# Nanobody mutations against a bacterial DUF2958 domain-containing protein

Target, a DUF2958 domain-containing protein: MQDKLKFLEAFISKTQLIAIKNFLGTEEKDFYIAKINEVFETIKNMPKTYDTDGEGDSAIVYLHYFINDSDFYITEKDIEDEQLQAFGLVSLSGDEPELGYVPISELIDMNVELDLYWSHKTLKKVIEEF

Starting nanobody, numbered sequentially along the chain: QVQLQESGGGLVQAGGSLRLSCAASGRTFSILVIGWFRQAPGKEREFVATVAWLTGSTVYADFVKGRFTLSRDNAKNMVYLQMNSLKPEDTAVYYCGAINPARRIRNPSSFDYWGQGTQVTVSS

This is the structural model for those sequences.
């Protein structure tokens, strides 16, 4: 568990991790342990930068981050490690979503929340729901 | 699996204050965002304020302009809307809603769970 939480410090904001750790001492412990394991496996197994080239809107969104009314939908992670860049769809303050690269470290610095209930779906489906 | 119950509505003179409460029960750990919406007669339900369940981050509608304050009590599974400097145009039924997943938090169609509503009436 501690090794997974340490790994997730790069992918979950400090505020959210503190809240999750507090729930590990409550009756909701087993639920949050399962969510931590699920997110850990998702991040470990999701496509690397360039693995989704040519998939277009068929690429799967594995991570959804949000803060206020801004949303970040992530399809691949940067495996080369230096910048933790991700690729996906970005909607700032409810504006029209745009594809682009977004450093996960910048999202974490913004104190985004990782959506623990995200169901994996295609970019096409996400765009259609806007 | 999540039940929401509003309370604290009533009649108040313009310039007055009310504190609305939303009690959450059931599988409350499945809530990502809880918020307040309001609906005046003949109008659609409109966004007032939301709070992220885990982080406490809040969003307010522009018309609030600092008059309302949203807060959360984790130990009691309660969310509070402190409404100050009330105006006649704040008259509406106020609804507490909860959502999972947390997207389009300003849109009432995104919310899966609703309370029955509490009437707020502001007289001039």
């Amino acid at each position: 568990m501690q090794d997974k939480l340490k790994f997730l410090e790069a992918f979950i904001s400090k505020t959210q991790l503190i809240a999750i750790k507090n729930f590990l001492g409550t009756e909701e412990k087993d639920f949050y342990i399962a969510k931590i394991n699920e997110v850990f496996e998702t991040i470990k197994n999701m496509p690397k930068t360039y693995d989704t080239d040519g998939e277009g809107d068929s690429a799967i969104v594995y991570l959804h981050y949000f803060i206020n009314d801004s949303d970040f939908y992530i399809t691949e992670k940067d495996i080369e490690d230096e910048q933790l860049q991700a690729f996906g769809l970005v909607s700032l303050s409810g504006d029209e979503p745009e594809l682009g690269y977004v450093p996960i470290s910048e999202l974490i610095d913004m104190n985004v929340e990782l959506d623990l209930y995200w169901s994996h779906k295609t970019l096409k489906k996400v765009i259609e729901e806007f | 699996q999540v039940q929401l119950q509003e309370s604290g509505g009533g009649l108040v003179q313009a310039g007055g204050s009310l504190r609305l409460s939303c009690a959450a029960s059931g599988r409350t750990f499945s809530i990502l965002v809880i918020g307040w919406f309001r609906q005046a007669p003949g109008k659609e339900r409109e966004f007032v304020a939301t709070v992220a369940w885990l982080t406490g981050s809040t969003v307010y509608a522009d018309f609030v302009k600092g008059r309302f304050t949203l807060s959360r009590d984790n130990a009691k599974n309660m969310v509070y809307l402190q409404m100050n400097s009330l105006k006649p145009e704040d008259t509406a039924v106020y609804y507490c809603g909860a959502i999972n997943p947390a997207r389009r938090i300003r849109n009432p169609s995104s919310f899966d769970y609703w309370g029955q509503g509490t009437q707020v009436t502001v007289s001039s």

All structures and binding effects described here were computed, and none was measured.

## The CDR3 loop near target Phe66

The first mutant changed binder Ala102 to Arg in CDR3, where the alanine had rested against target Phe66. The mutation was computed to be favorable, and this design became the template for further changes. Arg102 kept that contact, reached target His64, hydrogen-bonded to the Asn68 backbone and formed a salt bridge with Asp71. These gains probably outweighed the loss of binder Arg103's salt bridge to target Glu129 and binder Thr55's contact with target Thr15.

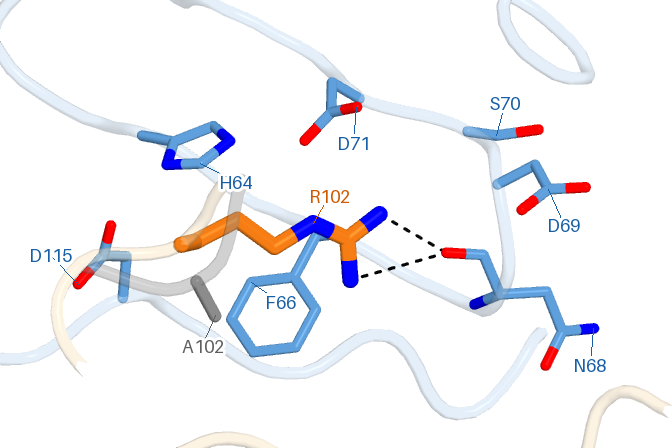
Binder Ala102 (gray) to Arg (orange), with target residues including His64, Phe66, Asn68 and Asp71 in blue. The close-ups each come from a single predicted structure, whose polar contacts are dashed; the text follows the consensus of the predictions, so the two can differ.

## CDR2 and CDR1 around target Glu113

In CDR2, Thr55 to Arg was paired with Thr58 to His. Thr55 had packed against target Gln16 and Glu113, while Thr58 only grazed target Asn68. The pair was computed to be strongly unfavorable, and no reliable bound arrangement emerged. A long arginine may have crowded the threonine's site, but neither mutation was tested alone.

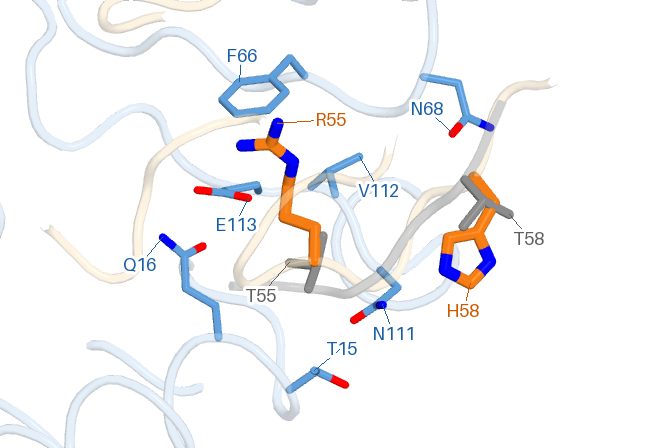
Thr55 to Arg and Thr58 to His, laid onto the template's pose near target Gln16, Asn68 and Glu113.

Leu32 to Ile altered a CDR1 residue lying against target Phe66 and Tyr117. This swap was computed to be favorable and was carried forward. Isoleucine touched the same aromatic rings, while binder Thr55 regained target Thr15 and binder Arg106 added packing against target Asp69. Branching closer to the backbone may have adjusted how the nanobody sat while preserving the hydrophobic contact.

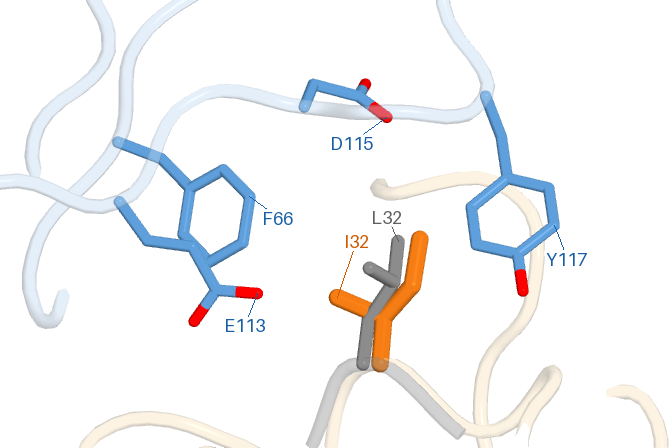
Leu32 to Ile beside target Phe66 and Tyr117.

## The target loop at Asn68 and Asp69

Binder Arg106 to Tyr replaced the CDR3 side chain that lay against target Asp69 and formed a salt bridge with it. The result was computed to be strongly unfavorable. The nanobody could no longer be placed with confidence, plausibly because a neutral ring cannot supply the positive charge that complements aspartate.

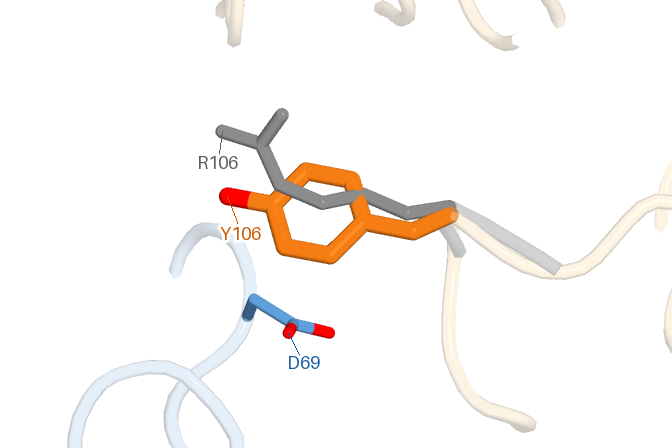
Arg106 to Tyr beside target Asp69.

Next door, binder Ile105 to Arg changed a residue that packed against target Asn68. It was computed to be highly unfavorable, leaving the bound orientation uncertain. Although acidic target Asp69 was nearby, this site seemed to need compact nonpolar packing more than another positive charge.

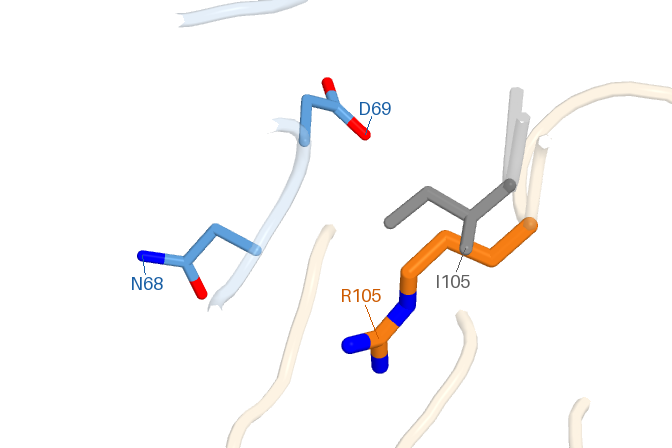
Ile105 to Arg near target Asn68 and Asp69.

Val59 to Lys involved a binder residue that met the same target Asn68 from CDR2. This mutant was computed to be strongly unfavorable and gave no dependable complex. Lysine's length, or the cost of partly burying its charge, could explain the result.

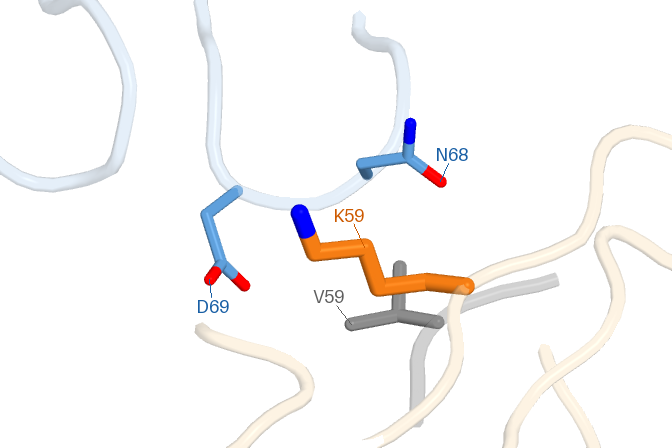
Val59 to Lys near target Asn68 and Asp69.

## CDR1 beside target Glu28 and Phe31

Binder Phe29 to Pro removed a ring that leaned on target Glu28 and Phe31, at a position whose backbone hydrogen-bonded to target Tyr117. The effect was computed to be roughly neutral, so the template kept phenylalanine. The modelled proline retained those interactions, suggesting that an aromatic ring was dispensable here. Elsewhere, binder Leu54 picked up target Gln16 and Ala19, and binder Thr55 traded its contact with target Thr15 for a backbone hydrogen bond to Glu113.

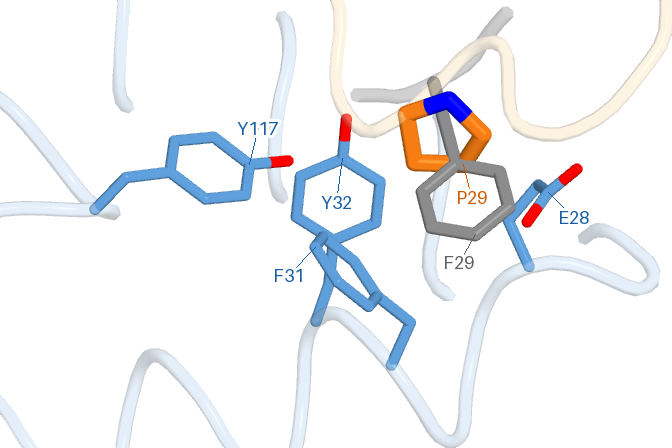
Phe29 to Pro among target Glu28, Phe31, Tyr32 and Tyr117.

Binder Thr28 to Tyr enlarged a side chain that only brushed target Glu28. This too was computed to be about neutral and was not kept. Tyrosine remained at the fringe of the interface, which probably left room for its bulk. Binder Thr55 gained a hydrogen bond to target Glu113 without evident net benefit.

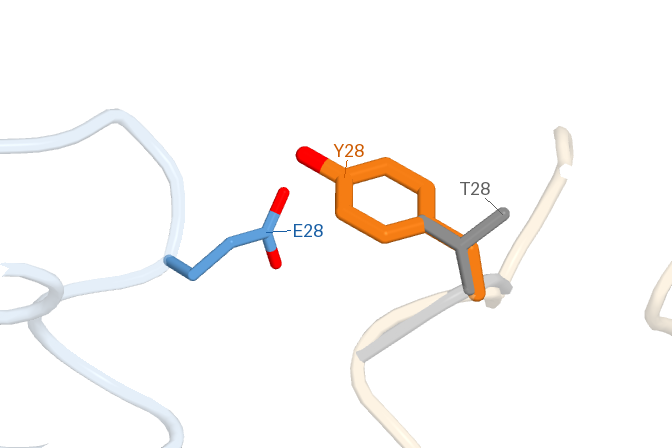
Thr28 to Tyr beside target Glu28.

## Around target Asn68, Asp69 and Tyr117

Binder Val59 to Ser put a small polar group where valine had touched target Asn68. The change was computed to be strongly unfavorable, with no well-defined binding mode. Since serine and lysine both fared badly, excess length alone was an unlikely explanation. Both lacked valine's branched hydrocarbon surface.

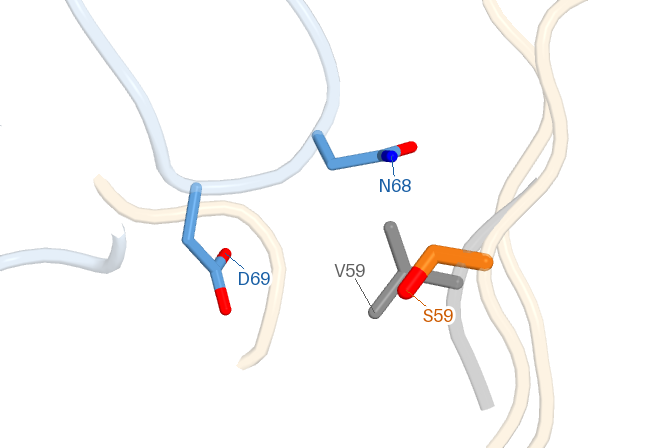
Val59 to Ser near target Asn68 and Asp69.

In CDR3, Asn100 to Gly deleted a side chain that rested on target Tyr117. This was computed to be highly unfavorable, and the complex became uncertain. Besides removing that contact, glycine may have loosened the loop that presented binder Arg102, Ile105 and Arg106.

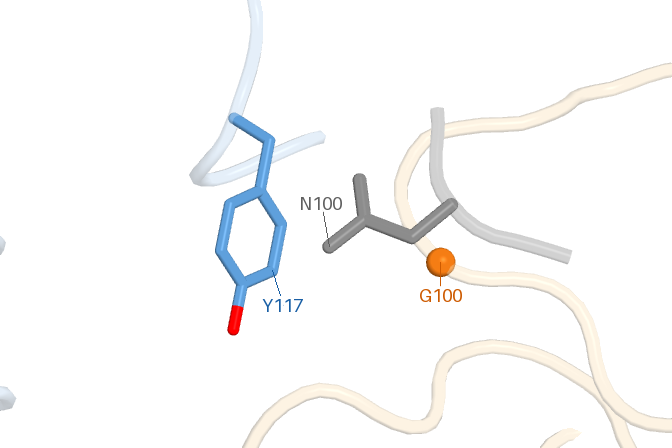
Asn100 to Gly beside target Tyr117.

Binder Arg106 to His revisited the salt-bridge partner of target Asp69. Like tyrosine, histidine was computed to be strongly unfavorable and yielded no trustworthy placement. It is shorter than arginine and mostly uncharged at neutral pH, so both results pointed toward a need for positive charge with a long reach.

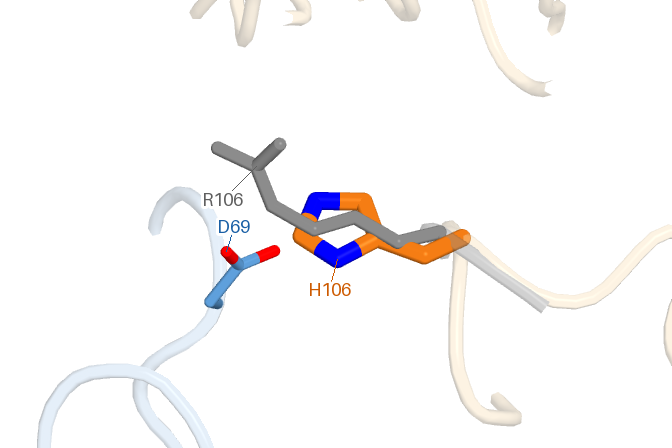
Arg106 to His beside target Asp69.

Binder Ile105 to Asn exchanged the hydrocarbon against target Asn68 for an amide of similar size. The mutant was computed to be very unfavorable, without a convincing bound structure. Together with the arginine result, this suggested that a polar target residue can be best served by a nonpolar neighbor, since an added amide helps only if its hydrogen bonds line up.

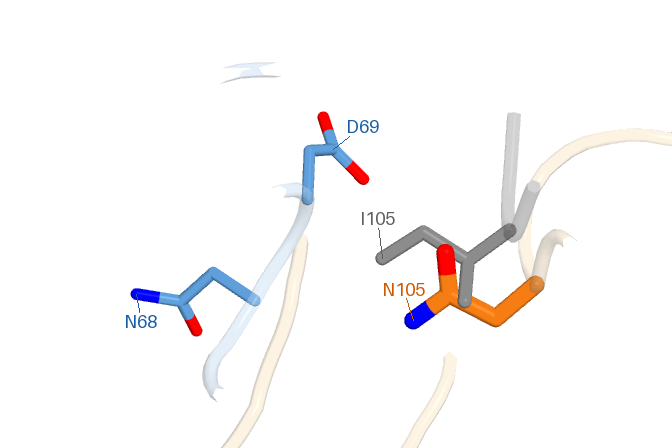
Ile105 to Asn near target Asn68 and Asp69.

## Target Phe66, Phe31 and Phe130

The next mutant combined binder Ile32 to Glu with Arg102 to Ser. Ile32 had covered target Phe66 and Tyr117, and Arg102 had engaged target His64, Phe66, Asn68 and Asp71. Together they were computed to be strongly unfavorable, and no reliable complex remained. A negative charge against aromatic rings, the missing salt bridge, or both could have been responsible.

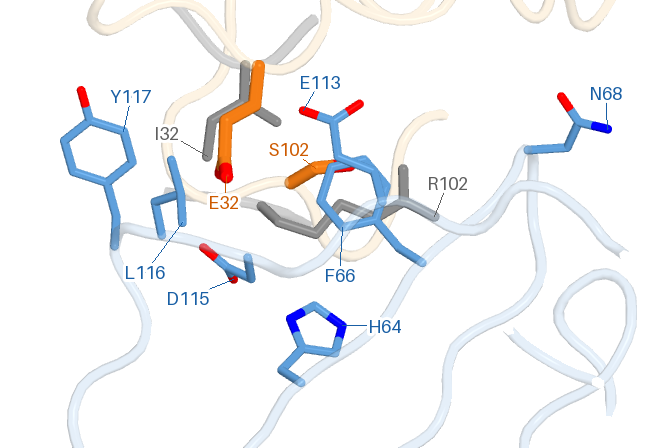
Ile32 to Glu and Arg102 to Ser near target His64, Phe66, Asn68 and Tyr117.

Binder Phe29 to Arg came with Arg104 to Phe. Phe29 had contacted target Glu28, Phe31 and Tyr117, while Arg104 in CDR3 lay against target Phe130. This combination was computed to be highly unfavorable, leaving the nanobody's position unresolved. The earlier tolerance of proline at position 29 need not have extended to a charged residue, but the two effects could not be separated.

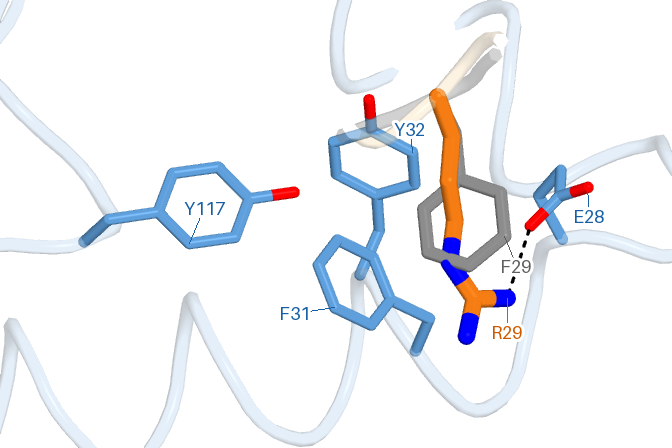
Phe29 to Arg among target Glu28, Phe31, Tyr32 and Tyr117.

Binder Arg104 to Glu, made alone, reversed the charge of the residue touching target Phe130. It was computed to be unfavorable, though less severely than the preceding pair. Glutamate made no persistent target contact, perhaps because it was shorter and was repelled by nearby acidic residues such as target Glu129.

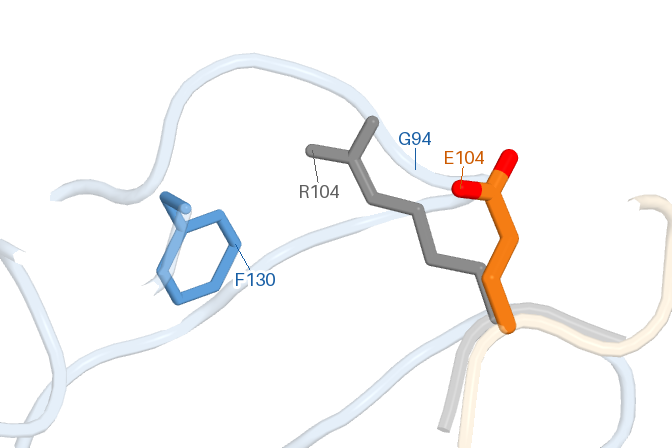
Arg104 to Glu near target Gly94 and Phe130.

## CDR2 beside target Asn68

Binder Ser57 to Asn lengthened a side chain that hydrogen-bonded to target Asn68. The mutation was computed to be favorable and entered the template. In place of the old bond, Asn57 packed against target Ile67 and hydrogen-bonded to both the backbone and side chain of Asn111. The amide, both a donor and an acceptor, probably reached partners that serine could not. Binder Thr28 also gained a hydrogen bond to target Glu28, binder Leu54 met target Gln16 and Ala19, and binder Thr55 let go of target Thr15.

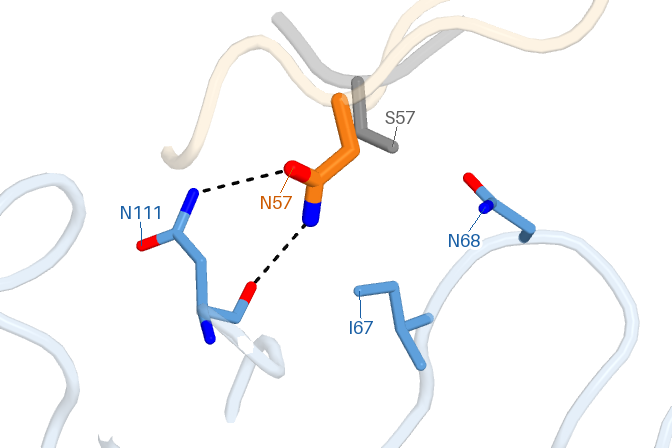
Ser57 to Asn among target Ile67, Asn68 and Asn111.

## The flanks of CDR3

Ile99 to Leu and Phe111 to Tyr changed two binder residues that had no sustained contact with the target. The pair was computed to be favorable, and both were kept. Neither new side chain held a target contact, but binder Arg102 gained a hydrogen bond to the backbone of target Ser70. A shift in loop shape was possible, although direct contacts did not explain the gain and neither mutation could be credited alone.

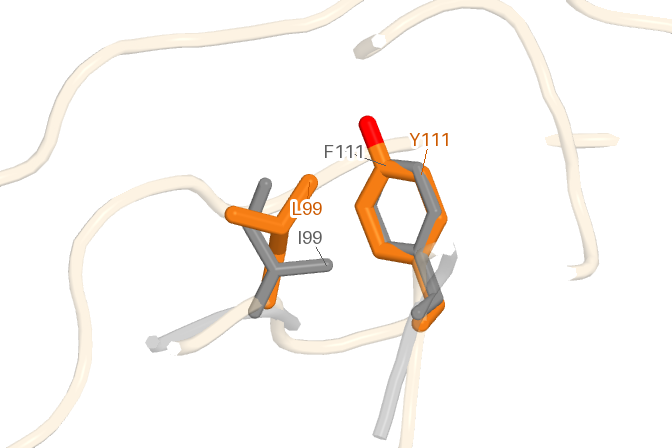
Ile99 to Leu and Phe111 to Tyr, with no target residue close enough to be drawn.

## The whole interface

The best design carried Leu32 to Ile, Ser57 to Asn, Ile99 to Leu, Ala102 to Arg and Phe111 to Tyr. It was computed to be far more favorable than the starting nanobody, with a confidently modelled interface.

Its sequence: QVQLQESGGGLVQAGGSLRLSCAASGRTFSIIVIGWFRQAPGKEREFVATVAWLTGNTVYADFVKGRFTLSRDNAKNMVYLQMNSLKPEDTAVYYCGALNPRRRIRNPSSYDYWGQGTQVTVSS

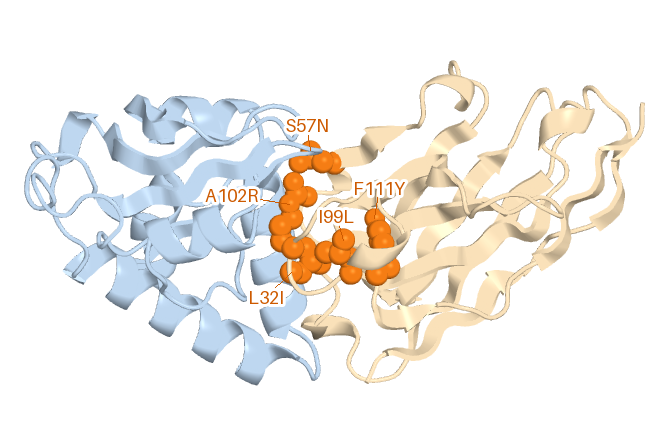
The final complex, with the target pale blue, the binder pale orange and the mutated side chains as orange spheres.

The predictions favored a binder that surrounded the target stretch from Phe66 to Asp71. That meant arginines at binder positions 102 and 106 for target Asp71 and Asp69, branched nonpolar residues at 59 and 105 against target Asn68, and isoleucine at 32 against target Phe66 and Tyr117. They also favored asparagine at 57 for target Asn111, and keeping binder Asn100 over glycine. Binder positions 28 and 29 accepted tyrosine and proline, respectively, without gain.

The changes to avoid, by the same predictions, were polar or charged replacements at binder positions 59 and 105, loss of the positive charge at 106, and an acidic residue at 104.